# Changing a minibinder against a CPXCG motif-containing protein

The target is the CPXCG motif-containing cysteine-rich protein from Gammaproteobacteria.

Target sequence: MEALHEHAIDCPYCGEPMTILVDPSEPQQEYIEDCQICCQPMVVSVQQDWQGDIEVSVRSENDA

Starting binder: GPLLMVRARVRVYAYISDSPTAPFPSDIIDMKVVEIEVPEDISIDEIADIVARREYDRLVRVGAKHVMLFIKMGGKLARVVFRPVERFRQ

Computed backbone of the complex, before any changes:
Amino acid sequence: MEALHEHAIDCPYCGEPMTILVDPSEPQQEYIEDCQICCQPMVVSVQQDWQGDIEVSVRSENDA
Amino acid sequence: GPLLMVRARVRVYAYISDSPTAPFPSDIIDMKVVEIEVPEDISIDEIADIVARREYDRLVRVGAKHVMLFIKMGGKLARVVFRPVERFRQ
Repeated sequence: MEALHEHAIDCPYCGEPMTILVDPSEPQQEYIEDCQICCQPMVVSVQQDWQGDIEVSVRSENDA
Repeated sequence: GPLLMVRARVRVYAYISDSPTAPFPSDIIDMKVVEIEVPEDISIDEIADIVARREYDRLVRVGAKHVMLFIKMGGKLARVVFRPVERFRQ
């Protein structure tokens, strides 16, 4: 089992910094994870960058 | 007409920390994929509870304190949910 990776993010709703766990074996994924501070649903996007490294970003559900 | 049944695919990451956001990847001690058939209108929380309850004995046996569940179902956006193992003690 490949270890999960820690990624630092800021909640797009409350601004609190936090660490989330991402499975690096699935480099093309998008999912919802609730902020552990404010409970709002964060949309997590995981992509590979041009060097093959995993890039993680978060946004609110309200962003279209 | 009757609700359609869909397959939910759930990756269950077991870890030894009580923290819902497992502070260290090394706390992950096990991973298992569970697939269940559920009504298409089921909530994500219901799927999480069904799977965690079904896996309870195994989770206790491996010493897990918490699970992270990555739930994918049909065309819905996948979701990560956290559950303490003790919630499912019978």

All structures and outcomes here are computed predictions, plausible but untested by experiment.

## I28K and I29A

What happens when the binder's loop residue I28 becomes lysine and I29, in strand 2, becomes alanine? Predicted affinity stays about level. I28 rests against target M1 and L4, whereas K28 only grazes M1; position 29 makes little contact either way. Binder Y15 and M68 now reach target L4, which may compensate. The starting design remains the incumbent, the best so far.

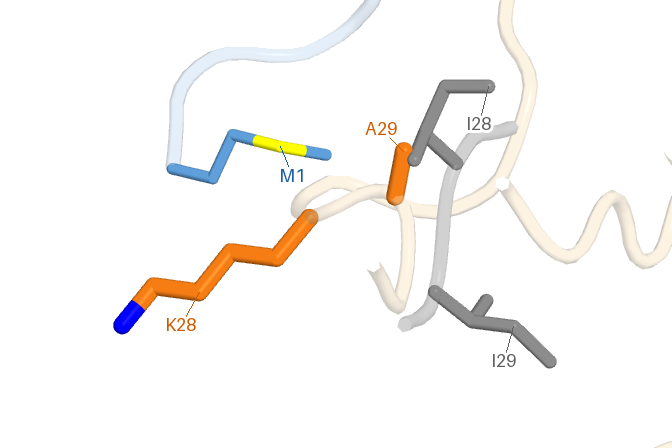
I28K and I29A near target M1, with the old binder laid onto the new pose, old side chains gray, new ones orange and target residues blue. Dashes in these pictures mark polar contacts in a single prediction; the text follows the consensus of the predictions, so the two can differ.

## A78R and V80F

Can the binder's strand 4 take two larger residues, A78R and V80F? The pair is predicted to be very harmful. In the incumbent, both positions form backbone hydrogen bonds with target I32, and V80 nestles against target Y31 and E33. The mutant cannot be placed reliably, so added bulk may disrupt this strand pairing, though either change could be responsible.

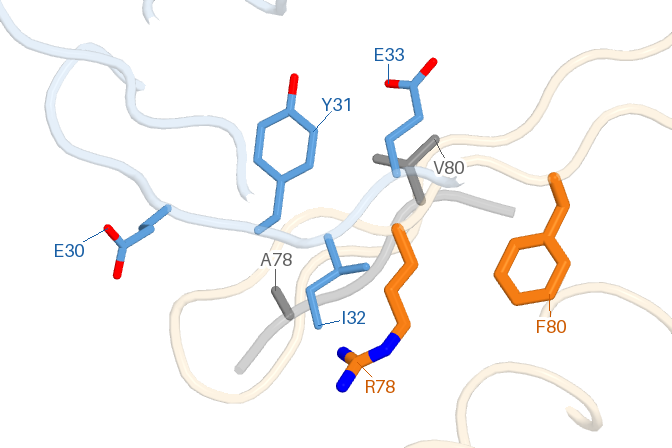
A78R and V80F laid onto the earlier pose, beside target E30, Y31, I32 and E33.

## R11N and Y13A

What comes of shortening two side chains in strand 1, with R11N and Y13A? Predicted affinity falls. Binder R11 forms a salt bridge with target E26, while Y13 lies against target L4 and hydrogen-bonds to D23. Neither replacement keeps a stable contact and the binder shifts, suggesting that at least one original helps position it.

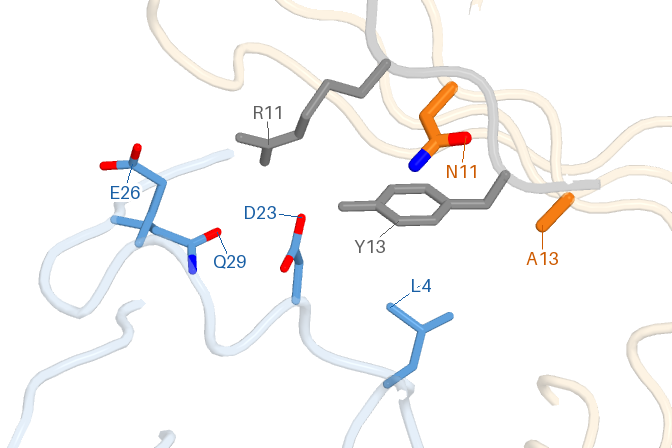
R11N and Y13A with target L4, D23, E26 and Q29.

## R79K

Does exchanging one positive residue for another in strand 4, R79K, matter? Predicted affinity rises sharply, and this mutant becomes the incumbent. Lysine, like arginine, lies along target I32 and pairs with the negative D34, so the local contacts do not explain the gain.

Elsewhere, binder K72 takes over from R11 in the salt bridge to target E26, binder F70 meets target L4, and binder Y13 loses its hydrogen bond. The shorter side chain may let the whole interface settle differently, even though binder D45 now sits near the like charge of target D34.

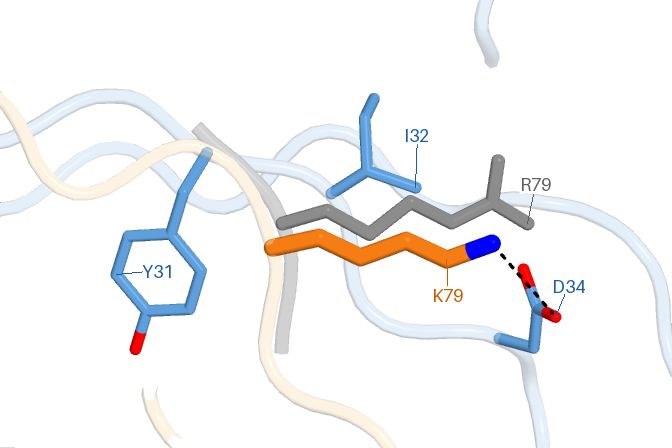
R79K beside target Y31, I32 and D34.

## M31I

How does a branched side chain fare in strand 2, with M31I? The change is predicted to be harmless, but no real help. Both hydrophobic residues touch target M1, a contact that appears to tolerate either shape. The incumbent keeps M31.

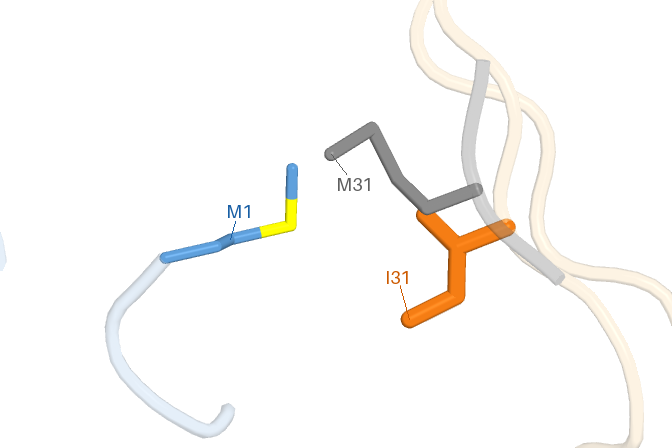
M31I next to target M1.

## A22S and K79M

What if the loop change A22S accompanies K79M in strand 4? The modelled interface deteriorates severely, leaving no dependable pose. In the incumbent, A22 only brushes target T19, while K79 contacts target I32 and D34. Methionine offers a similar hydrophobic stem without the charge, so loss of the D34 salt bridge is the likelier cause, although A22S is not tested separately.

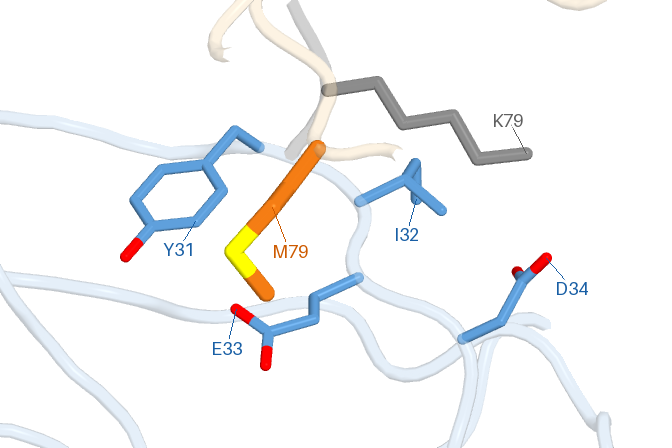
K79M laid onto the earlier pose, with target Y31, I32, E33 and D34.

## R11P and Y13R

How does strand 1 respond to R11P with Y13R? Predicted affinity decreases steeply. The incumbent's R11 now pairs with target D23 and its Y13 leans on target L4, but the mutant's placement is uncertain. Proline removes both a charge and a backbone hydrogen-bond donor, and arginine would put a charge beside a leucine; either could do damage.

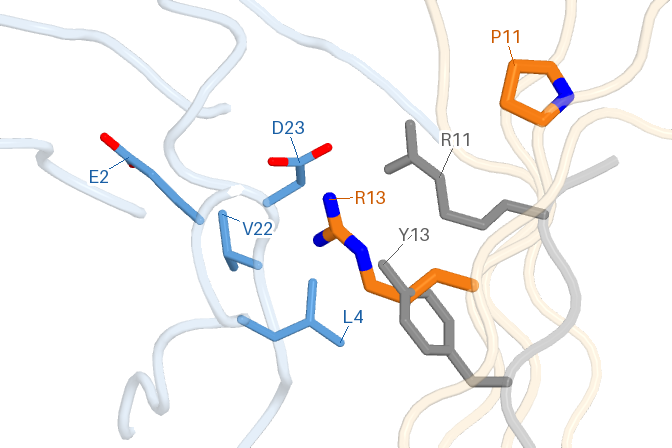
R11P and Y13R laid onto the earlier pose, near target E2, L4, V22 and D23.

## L77P

What does proline do on its own in strand 4, as L77P? It is predicted to be highly harmful. Leucine covers the ring of target Y31, whereas proline scarcely reaches target I32. Besides giving up that hydrophobic contact, it may strain the backbone next to binder A78, which pairs with the target strand.

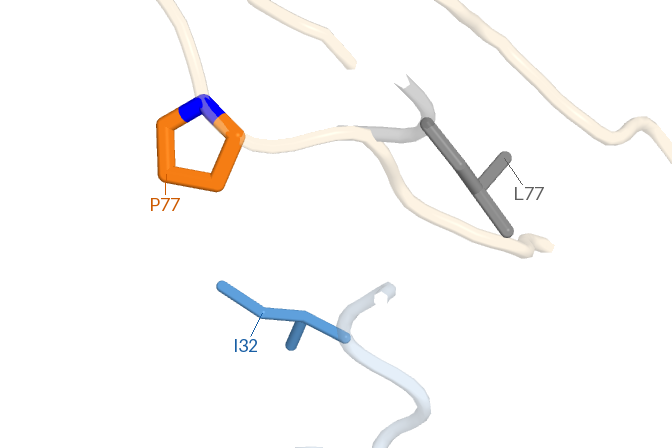
L77P by target I32, with the old binder laid onto the new pose.

## L77M

And methionine at the same position, L77M? Predicted affinity again falls a long way. Methionine touches target E30 and I32 as well as Y31, so broader contact need not be better. Both position 77 mutants restore the starting design's links from binder R11 to target E26 and from binder Y13 to target D23. Perhaps leucine is needed to hold the arrangement that comes with K79.

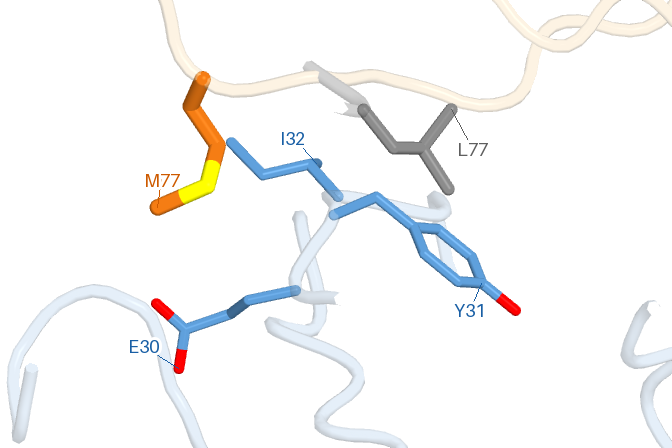
L77M with target E30, Y31 and I32, the old binder laid onto the new pose.

## M68Q and K72L

What follows when strand 3 gains a polar group through M68Q and loses a charge through K72L? The modelled interface deteriorates. M68 sits against target L21, but glutamine only skims L21 and L4, and binder L72 cannot keep the salt bridge to target E26. An amide may suit those target leucines poorly, though the two effects are not separated.

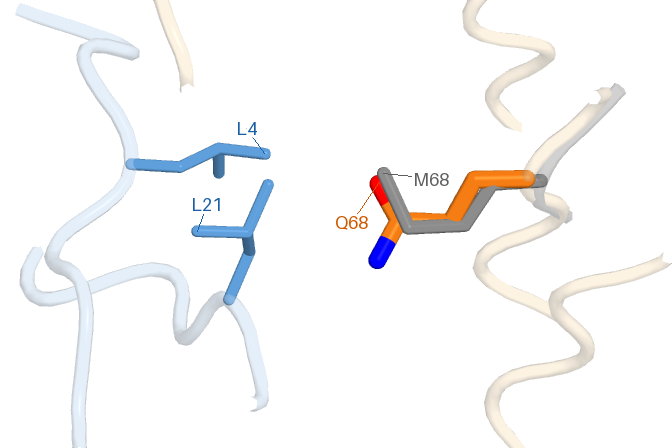
M68Q near target L4 and L21.

## R11K and P20N

Does R11K in strand 1, together with the loop change P20N, make a difference? Predicted affinity hardly moves, and the incumbent stays. Lysine preserves the salt bridge to target D23, and replacing P20 costs only a glancing contact with target Q36. Either positive residue seems to serve at position 11.

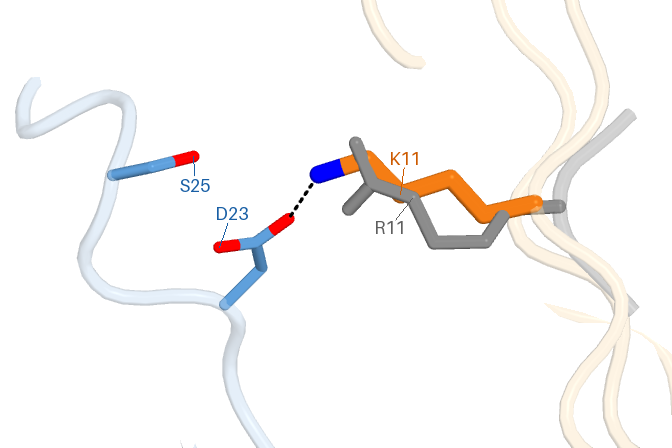
R11K beside target D23 and S25.

## P25Y and V80Y

What about two tyrosines, P25Y in a loop and V80Y in strand 4? Together they are predicted to be very harmful, and no trustworthy pose emerges. The incumbent's compact P25 fits against target E6 and L21, and its V80 against target Y31 and E33. An aromatic ring may be too large for position 80, as the V80F mutant also hints, but each carries a second change.

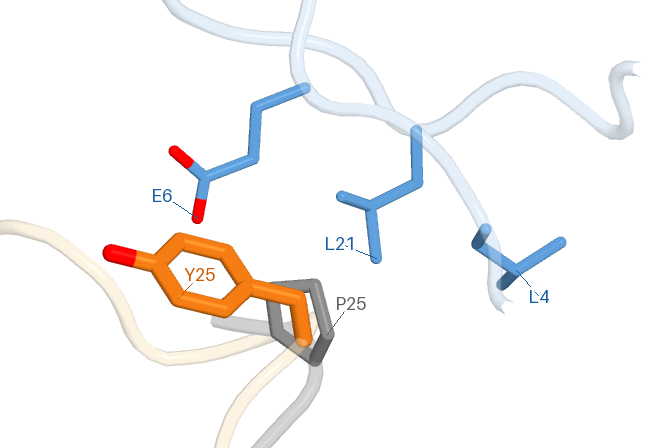
P25Y laid onto the earlier pose, among target L4, E6 and L21.

## F24S and K72M

Where do the loop change F24S and the strand 3 change K72M lead? Predicted affinity increases, and both pass into the new incumbent. Phenylalanine simply lies against target E6, whereas serine hydrogen-bonds to it. Nearby, binder T21 gains a backbone hydrogen bond with target T19 and contact with I37, and binder P23 also meets T19.

M72 gives up the salt bridge to target E26, which therefore looks dispensable. A smaller residue at 24 may let the loop draw closer, but the T21 bond also appears in the mutant carrying K72L, so neither change can claim the credit alone.

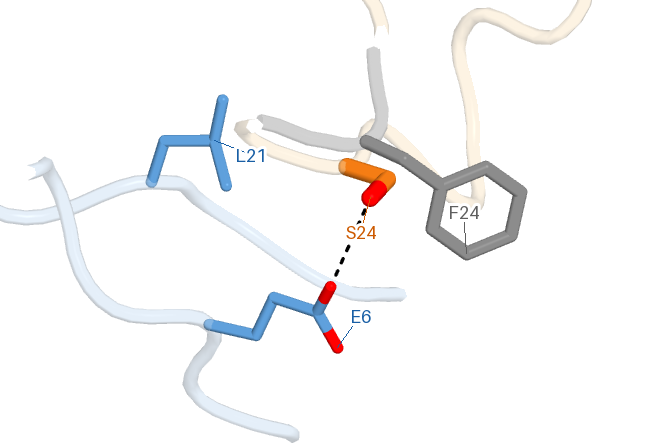
F24S with target E6 and L21.

## Y15L and S24A

What if that serine becomes alanine, S24A, alongside Y15L in strand 1? The modelled interface improves, making this mutant the incumbent. Alanine loses the hydrogen bond and only brushes target E6 and L21, while position 15 stays at the fringe of L21. Binder T21 adds contact with target M18. The serine's bond is evidently not essential; small size may matter more, although Y15L could account for the gain.

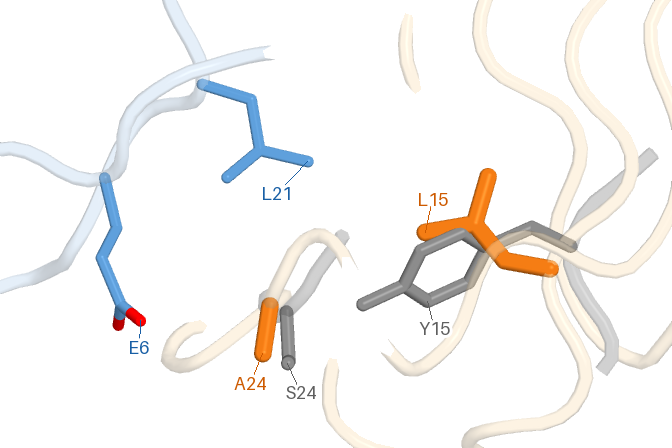
Y15L and S24A near target E6 and L21.

## V80L

Is there room in strand 4 for the one extra carbon of V80L? Predicted affinity decreases. Leucine keeps valine's contacts with target Y31 and E33 and its backbone bond to I32, so no lost contact explains the result. Valine's compact shape and preference for strands may matter, which would fit the phenylalanine and tyrosine mutants too.

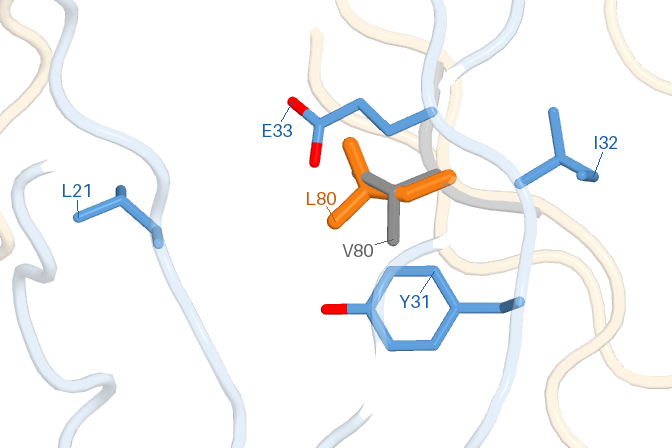
V80L among target L21, Y31, I32 and E33.

## F82W

How does a larger ring, F82W, fare further along strand 4? It is predicted to be harmful. Both rings rest on target Q36, but only F82 also makes a backbone hydrogen bond to it. The bulkier tryptophan may nudge the backbone out of reach.

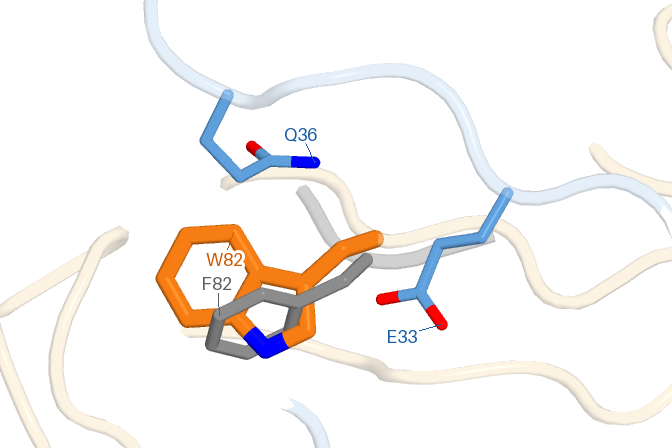
F82W beside target E33 and Q36.

## Y13V and M68I

Do branched residues suit strands 1 and 3, with Y13V and M68I? Predicted affinity falls. V13 still meets target L4 and I68 still meets target L21, though binder T21 loses target M18 and binder M31 gains L4. The shorter side chains may cover the two leucines less well, but the contacts leave the cause open.

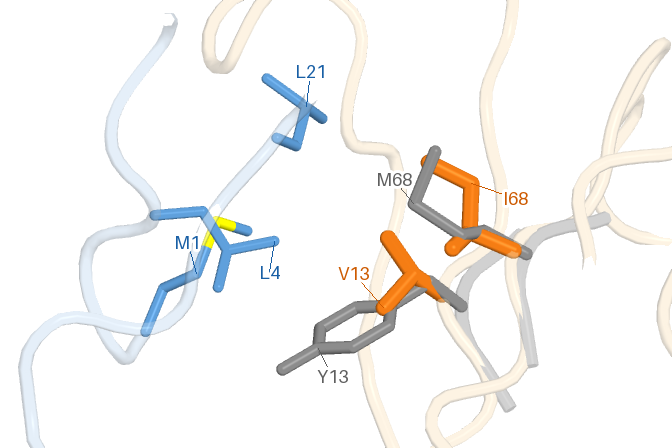
Y13V and M68I with target M1, L4 and L21.

## I28Y and A78V

What results from I28Y in a loop and A78V in strand 4? The modelled interface deteriorates. Isoleucine presses against target L4, whereas tyrosine merely grazes target M1. V78 retains the backbone bond to target I32. Lost L4 contact is a plausible cause, though valine's added bulk may contribute.

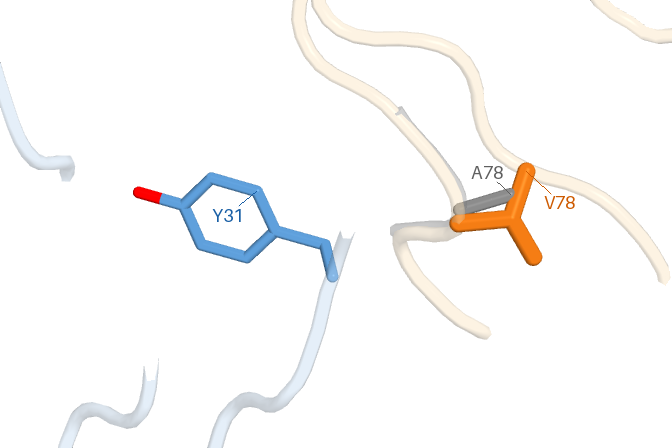
A78V next to target Y31.

## The resulting binder and what the target wants

The best design overall carries Y15L, F24A, K72M and R79K, and its predicted affinity is far above that of the start.

Final binder: GPLLMVRARVRVYALISDSPTAPAPSDIIDMKVVEIEVPEDISIDEIADIVARREYDRLVRVGAKHVMLFIMMGGKLAKVVFRPVERFRQ

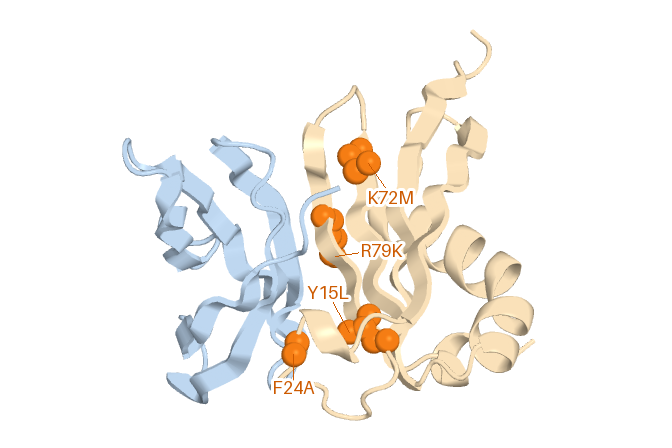
The final complex, with the target pale blue, the binder pale orange and side chains that differ from the start as orange spheres.

The predictions favor a binder whose strand 4 pairs with target I32 through the backbone of A78 and V80. Along that strand they prefer leucine at 77 against target Y31, lysine at 79 beside target D34, compact valine at 80, and phenylalanine at 82 against target Q36.

They also favor hydrophobic cover for target L4 and L21, supplied by binder Y13, P25, I28, M68 and F70, and a positive residue at 11 facing target D23. The best designs combine a small residue at 24 with methionine at 72, and their T21 backbone bonds to target T19. Binder position 31 accepts methionine or isoleucine.

The changes to avoid, on these predictions, are proline in the contacting strands, extra bulk at 80 or 82 and, less certainly, loss of the charge at 79 or a polar residue at 68. Even conservative swaps in strand 4 call for care, since predicted affinity can move greatly while the local contacts look much the same.